# Designing a minibinder against gamma-glutamylcyclotransferase

The target was a gamma-glutamylcyclotransferase from Bacillota.

Target sequence: MQKRYYAAYGSNLNIQQMKQRCPSARTIGTSTIPDYELLFKGNHRGAYLTIEARLDAEVPVGIWEVDPEAEMALDQYEDYPTLYYKKEMILPVHEFASGGIKDRPVFVYIMDESHPLAMPSREYIEICLVGYEDFNFDGSYIYIAINQYKKSVK

Starting binder sequence: GVEAMREEVEIQKQALKSMIKVYGKLAALIEENLEPGEDRDEMLALAKNILKNYPKDKAQHKKDVAKFLRMALAAQ

The two are predicted to dock like this:
């Protein structure tokens, strides 16, 4: 089975948690998805991060190499294809090992757009903030996503 | 080497471009949504210092980002 590159923007940036979910996955580097915005959306079971198209926005992503076993575990965690679907794109990846930039095909989970904006638990926010720190990302992207929800209920 | 140094400079330029967008949006939100006062003034000053200190003073930059985030989440 073929290994693939997975772009994470939420709780799967948390390296300690990802090691529990997908022990075989390896960090590769970082990238940015242009013209997408980070959002909290959900259903009756909870609120989680997703991304949606938005001109002039961006989403930082951590890049994981995943084997078929890890991808299967991620599919189950993401409730794929019901809650999240997969999208493929090519991203310039800043690779940790070489220090260089290399274009890689990646896949990303995106929540079905029909779901409403929703506020996540404090625990989920903290897990994501640790993940942002793990990848040296600015946690203020999380604060912006929270404010998109707050604007929607005012 | 030269190639690695050039790539690091490009990474820093992209990071700064992103930060200008993020903290510009945040500053506007703070000015419009928070009551005038000490916390509002401090958050606006942090946003400016965050941009000013990258990448020249990465240690202070990281401290300011962490403080800004704590204040922003507490205001929620």
């Amino acid at each position: 089975m073929q290994k693939r590159y997975y772009a994470a923007y939420g709780s799967n940036l948390n390296i300690q948690q990802m090691k529990q979910r997908c022990p075989s996955a390896r960090t590769i580097g970082t990238s940015t998805i242009p013209d997408y915005e980070l959002l909290f959306k959900g259903n009756h079971r909870g609120a989680y991060l997703t991304i949606e198209a938005r001109l002039d926005a961006e989403v930082p992503v951590g890049i994981w190499e995943v084997d078929p076993e890890a991808e299967m575990a991620l599919d189950q965690y993401e409730d794929y294809p019901t809650l999240y679907y997969k999208k493929e794109m090519i991203l310039p990846v800043h690779e940790f090992a070489s220090g260089g930039i290399k274009d890689r095909p990646v896949f990303v989970y995106i929540m079905d757009e029909s779901h409403p904006l929703a506020m996540p638990s404090r625990e989920y926010i903290e897990i994501c903030l640790v993940g942002y720190e793990d990848f040296n990302f600015d946690g203020s992207y999380i604060y912006i996503a929270i404010n998109q929800y707050k604007k929607s209920v005012k | 080497g030269v190639e690695a140094m050039r790539e690091e400079v490009e990474i820093q330029k992209q990071a700064l471009k992103s930060m200008i967008k993020v903290y510009g949006k945040l500053a506007a939100l703070i000015e419009e949504n928070l009551e005038p006062g000490e916390d509002r003034d401090e958050m606006l000053a942090l946003a400016k210092n965050i941009l000013k200190n990258y990448p020249k003073d990465k240690a202070q930059h990281k401290k300011d980002v962490a403080k800004f985030l704590r204040m922003a989440l507490a205001a929620q």

Every structure and outcome here reflects how a model predicted the interface, and none came from a laboratory measurement.

## The middle of helix 1 and the C-terminus

The first mutation, V22L, lengthened a hydrophobic side chain in the binder's helix 1, where Val22 rested against target Tyr141. As a variant of the starting design, this mutant was predicted to be a far stronger binder, and it became the running best.

Leu22 kept the contact with target Tyr141 and also reached Asp138 and Ile144. Elsewhere, binder Ile11 gained contact with target Ile101, and binder Leu26 with target Ser140. Binder Tyr23 lost its hydrogen bond to target Ser140, and binder Gln76 its packing against target Lys150. Leucine extends one carbon farther than valine, which probably let it fill space that the shorter residue had left open.

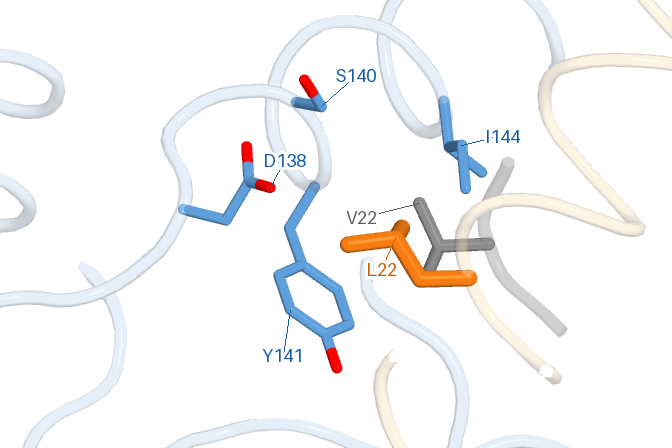
V22L is shown beside target Asp138, Ser140, Tyr141 and Ile144, with the old side chain in gray, the new one in orange and the target's residues in blue. Dashes in these pictures mark polar contacts in a single prediction; a bond that most other predictions lack is treated as absent in the text.

The next mutant combined L34I with Q76Y. Binder Leu34, in the loop after helix 1, only grazed target Tyr143. The C-terminal Gln76 lay against target Tyr143 and Ile146 and formed a hydrogen bond to Lys150. Given these mutations, the model expected diminished binding, and neither was kept.

Ile34 remained as peripheral as the leucine had been. Tyr76 touched target Ile146 and Lys150 and made a backbone hydrogen bond to Arg122, but it gave up the Tyr143 contact and the hydrogen bond to Lys150. Those losses may have mattered, although this mutant could not separate the two mutations.

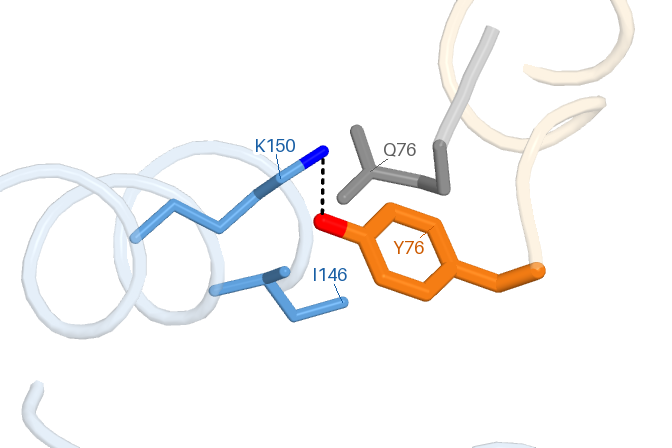
Q76Y is shown near target Ile146 and Lys150, with the old binder laid onto the new pose.

Q76Y was then made alone, replacing the same glutamine beside target Tyr143, Ile146 and Lys150. In predicted binding, the mutant was severely impaired, and the running best stood.

Tyr76 now leaned on target Met119, Ile146 and Lys150, while binder Tyr23 recovered its hydrogen bond to target Ser140. Once again, position 76 had lost both its contact with target Tyr143 and its hydrogen bond to Lys150. The bulky ring apparently could not sit where glutamine had. The contacts did not explain why the penalty was larger without L34I.

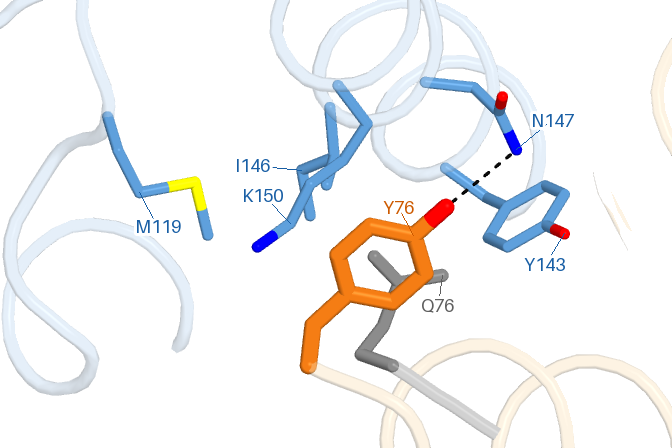
Q76Y is shown among target Met119, Tyr143, Ile146, Asn147 and Lys150.

## Along the face of helix 1

S18T and L26F both enlarged side chains on the binding face. Binder Ser18 formed a hydrogen bond to target Glu58, and binder Leu26 nestled against target Ser140, Tyr143 and Ile144. Relative to the running best, predicted binding deteriorated sharply, and the pair was discarded.

The model could not place this mutant on the target with confidence, so no new contacts could be assigned. A rigid phenyl ring may have crowded the space that leucine filled, or threonine's extra methyl group may have disturbed the hydrogen bond.

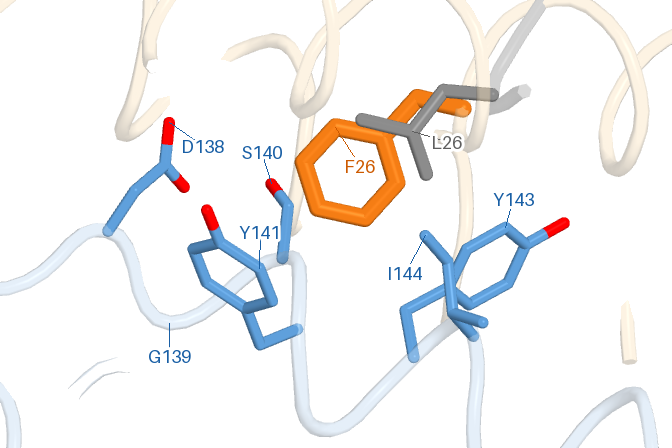
L26F is shown near target Asp138, Ser140, Tyr141, Tyr143 and Ile144, with the mutant laid onto the earlier design's pose.

S18N and K21N changed two binder residues that shared a partner, target Glu58. Ser18 held it by a hydrogen bond and Lys21 by a salt bridge. Together, the mutations greatly weakened predicted affinity and were not carried forward.

No reliable binding mode emerged. Asparagine can donate hydrogen bonds, but it lacks both the reach and the positive charge of lysine, and it is less favorable in a helix. The pairing with target Glu58 may therefore have suffered, though neither mutation could be blamed individually.

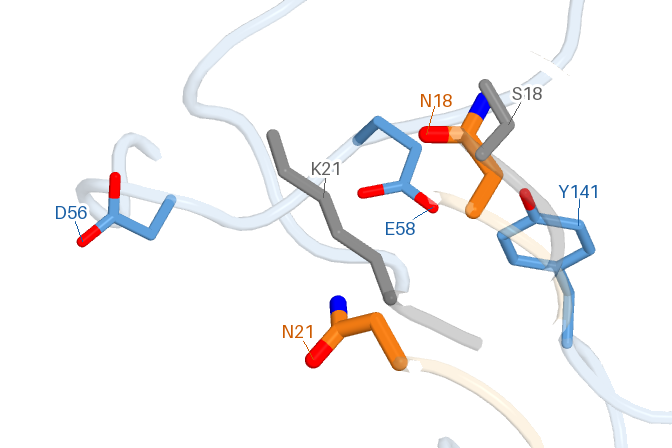
S18N and K21N are shown with target Asp56, Glu58 and Tyr141.

N33L put a hydrophobic residue at the end of the binder's helix 1, where Asn33 formed a hydrogen bond to target Asn147. Following this mutation, the target was expected to be bound less well than by the running best, so Asn33 stayed.

Leu33 lay against target Asn147 and Lys151. Binder Glu32 also came into contact with target Lys151, and binder Gln76 regained its packing against target Lys150. Leucine resembles asparagine in size but has no side-chain donor or acceptor. At this polar patch, the added packing seemingly did not repay the lost hydrogen bond.

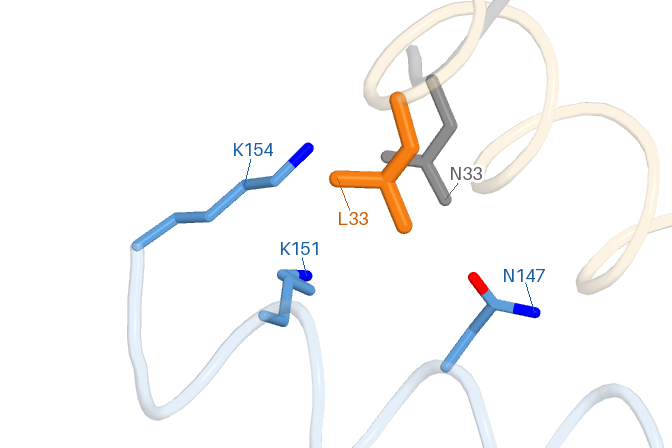
N33L is shown beside target Asn147, Lys151 and Lys154.

The next mutant carried L22D and F68L. Binder Leu22 sat against target Asp138, Tyr141 and Ile144, while Phe68, in the binder's helix 3, only brushed target Ser140. As a variant of the running best, it was modelled as a far weaker binder and was set aside.

The binder adopted a different pose, in which neither new residue kept a consistent contact with the target. In the original pose, Asp22 would have brought a negative charge close to target Asp138 and removed a hydrophobic partner from Tyr141 and Ile144. That was a plausible cause, but the smaller residue at position 68 could also have altered the binder's own packing.

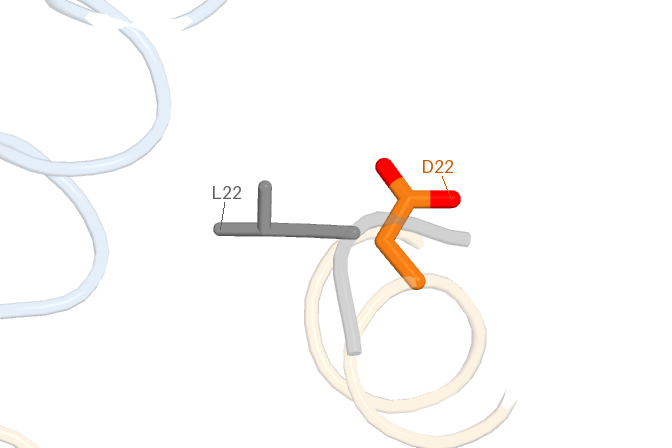
L22D is shown with the old binder laid onto the new pose and no target residue close enough to be drawn.

Y23Q and N33F affected two hydrogen-bonding residues of the binder. Tyr23 both lay against target Asp138 and bonded to it, and Asn33 bonded to target Asn147. Given this pair, the model expected greatly diminished binding, and the running best was retained.

The mutant had no dependable docked position. Glutamine lacks tyrosine's reach and flat packing surface, while phenylalanine cannot replace the hydrogen bonding of an amide. Both interactions may have been lost at once.

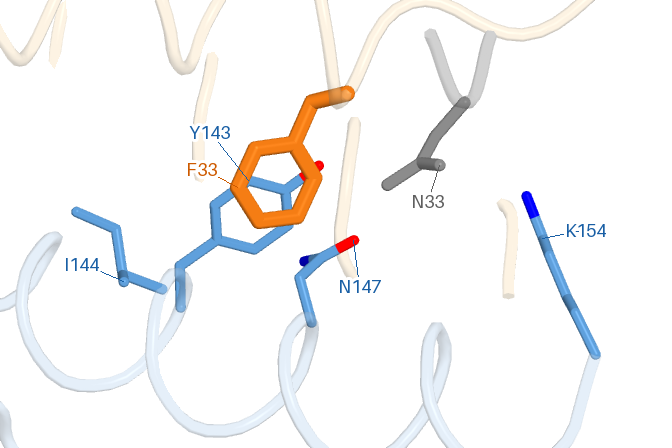
N33F is shown near target Tyr143, Ile144, Asn147 and Lys154, with the mutant laid onto the earlier design's pose.

## The ends of the interface and the helix between them

E7D and Q76A shortened side chains near opposite ends of the binder's sequence. Glu7 touched target Gly100 and formed a hydrogen bond to the backbone of Ile101. Gln76 met target Tyr143, Ile146 and Lys150. In predicted binding, this mutant was improved, and it became the running best.

Asp7 kept the glutamate's interactions and added packing against target Ile101. Ala76 left target Ile146 but still touched Tyr143, and it bonded to Lys150 through its own backbone. Binder Glu10 gained contact with target Ile101, while binder Lys21 settled against target Glu58 and bonded to the backbone of Asp56. The shorter residues may have allowed closer seating, but their individual contributions were not resolved.

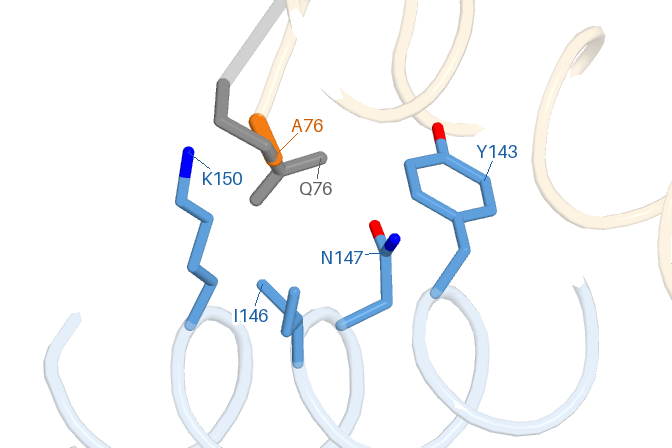
Q76A is shown with target Tyr143, Ile146, Asn147 and Lys150.

Y23H and N33D returned to binder Tyr23, bonded to target Asp138, and binder Asn33, bonded to target Asn147. Relative to the running best, computed binding deteriorated steeply, and both mutations were dropped.

The prediction settled on no trustworthy arrangement of the complex. Histidine is aromatic and can donate a hydrogen bond, but it may have been too short to reach target Asp138. Aspartate keeps asparagine's shape while losing its donor group and adding a charge. Either change could have been responsible.

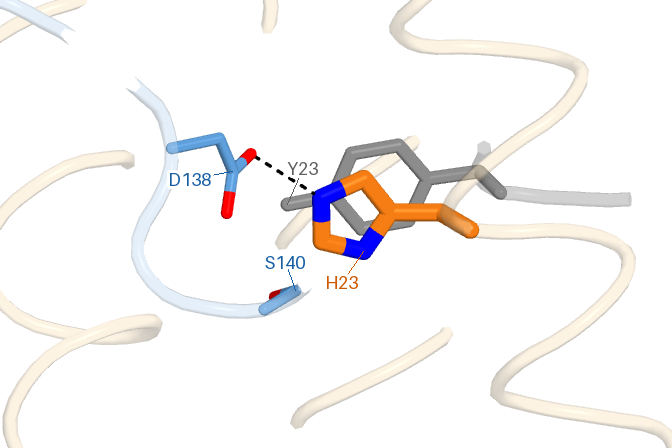
Y23H is shown beside target Asp138 and Ser140.

I11D was paired with A76Q, which restored the original terminal residue. Binder Ile11 rested on target His94 and Ile101, and binder Ala76 touched target Tyr143 and bonded to Lys150. These mutations weakened predicted affinity, so the running best was unchanged.

Asp11 formed a hydrogen bond to target His94 but lost the isoleucine's packing, and Gln76 resumed its earlier contacts. Binder Glu10 and Lys21 lost the interactions they had gained with E7D and Q76A, even though Asp7 remained. Removing a hydrophobic partner from target Ile101 may have loosened this end, but the reversion could have contributed too.

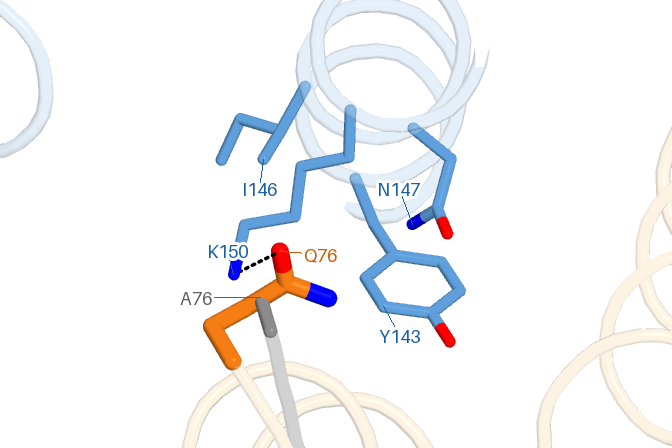
A76Q is shown with target Tyr143, Ile146, Asn147 and Lys150.

A15G removed a methyl group from the binder's helix 1, at a position with no persistent target contact. Following this mutation, the target was predicted to be bound less well than by the running best, and alanine was kept.

Gly15 made no lasting contact either, so the contacts offered no explanation. Glycine makes a backbone more flexible, and it may have destabilized the helix that carried most of the binding residues.

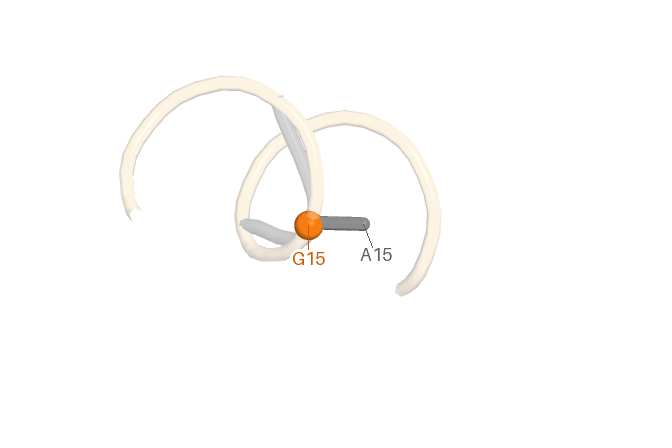
A15G is shown with no target residue close enough to be drawn.

E8Q and L29I were made together in the binder's helix 1. Glu8 had no regular partner on the target, whereas Leu29 lay against target Ile144. As a variant of the running best, this mutant was predicted to be a stronger binder, and both mutations were carried forward.

Gln8 formed a hydrogen bond to the backbone of target Gly99. Unlike glutamate, its amide can donate to a backbone carbonyl. Ile29, branched closer to the main chain than leucine, contacted target Tyr143 and Asn147 in place of Ile144. The gain could have come from the new bond, the shifted packing or both.

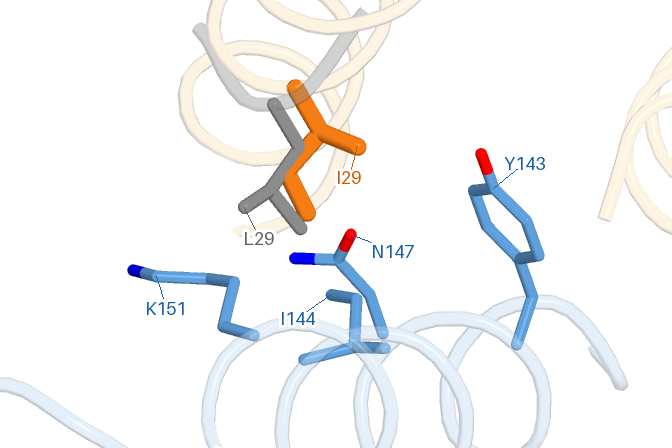
L29I is shown among target Tyr143, Ile144, Asn147 and Lys151.

## Around target Asp138 and Ser140

F68H introduced a smaller, polar ring into the binder's helix 3, where Phe68 made only glancing contact with target Ser140. Given this mutation, the model expected binding to be much diminished, and it was rejected.

The complex could no longer be modelled with confidence. So marginal a target contact hardly accounted for so large an effect. Phe68 may instead have supported the binder's hydrophobic core, a role that histidine would fill poorly.

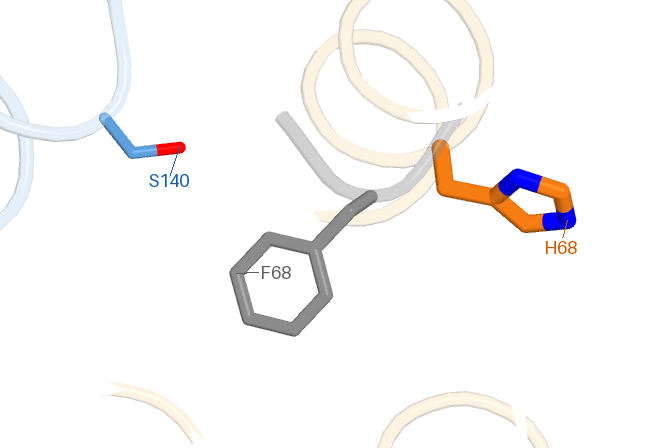
F68H is shown near target Ser140, with the mutant laid onto the earlier design's pose.

Y23L and V65A altered two binder residues near target Asp138. Tyr23 provided packing and a hydrogen bond, while Val65, in helix 3, only skimmed it. In predicted binding, the mutant was heavily impaired, and the running best remained.

The model found no convincing placement for it. Leucine could not supply tyrosine's hydrogen bond, and alanine may have left a gap within the binder. As with the glutamine and histidine tried at position 23, a second mutation prevented a firm attribution.

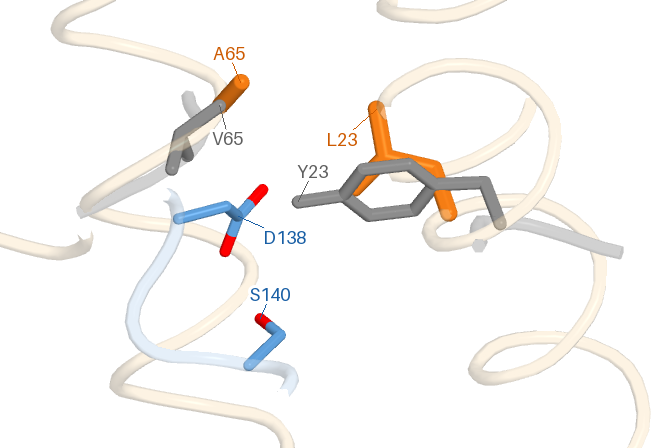
Y23L and V65A are shown near target Asp138 and Ser140, with the mutant laid onto the earlier design's pose.

Y23W changed binder Tyr23 alone, exchanging the ring that packed against and bonded to target Asp138 for a larger one. Relative to the running best, predicted binding deteriorated, and tyrosine was retained.

Trp23 preserved both interactions and added contact with target Ser140, while binder Leu22 regained target Ile144. However, binder Leu26 lost contact with target Ser140, and binder Ile29 and Ile30 both lost contact with target Tyr143. The indole seemed to satisfy the local chemistry at the cost of the fit farther along the helix.

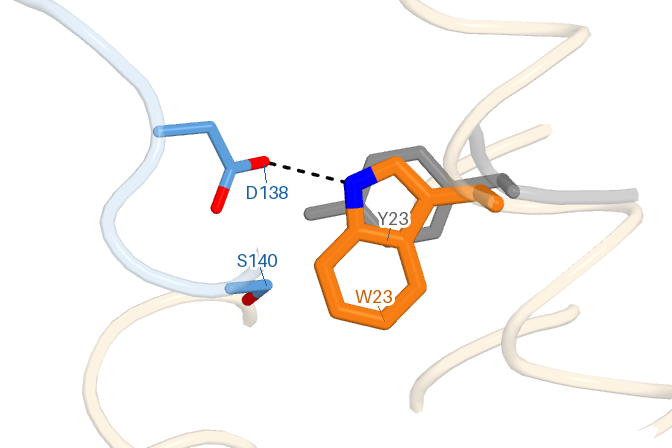
Y23W is shown beside target Asp138 and Ser140.

## The interface as a whole

The best design overall carried E7D, E8Q, V22L, L29I and Q76A. Its interface was predicted with confidence, and its computed binding was far better than that of the starting design.

Final binder sequence: GVEAMRDQVEIQKQALKSMIKLYGKLAAIIEENLEPGEDRDEMLALAKNILKNYPKDKAQHKKDVAKFLRMALAAA

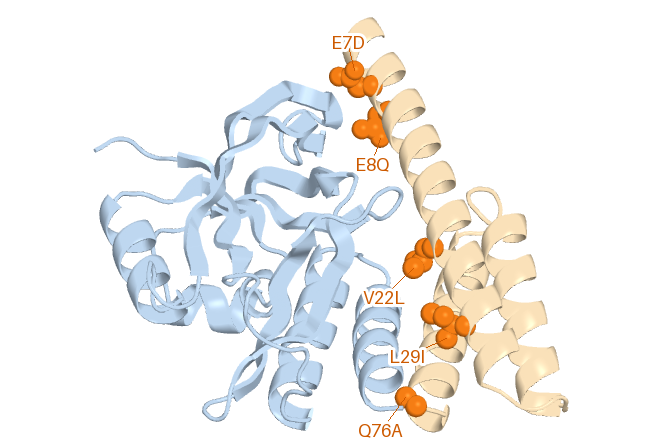
The whole final complex is shown with the target in pale blue, the binder in pale orange and the side chains that differ from the start as orange spheres.

The predictions favored a long first helix with hydrophobic side chains of moderate size against the target's surface around Tyr141, Tyr143 and Ile144. Binder Leu22 was the only improvement traced to a single mutation, and Leu26, Ile29 and Ile30 continued that surface. From helix 3, binder Leu69 and Ala72 met target Gly139 and Tyr143. At the other end of the interface, binder Ile11 covered target His94 and Ile101.

Around this packing, the preferred designs had well-matched polar groups. Binder Asp7 and Gln8 engaged the target backbone at Ile101 and Gly99, and binder Ser18 and Lys21 held target Glu58. Binder Tyr23 paired with target Asp138, and binder Asn33 with target Asn147. A small residue at binder position 76 was enough to touch target Tyr143 while its backbone bonded to Lys150.

On the evidence of single mutations, the predictions disfavored tyrosine at binder position 76, tryptophan at 23, leucine at 33, glycine at 15 and histidine at 68. Paired mutations argued more tentatively against acidic residues at binder positions 11 and 22, a ring at 26, smaller residues at 23 and changes to the partners of target Glu58.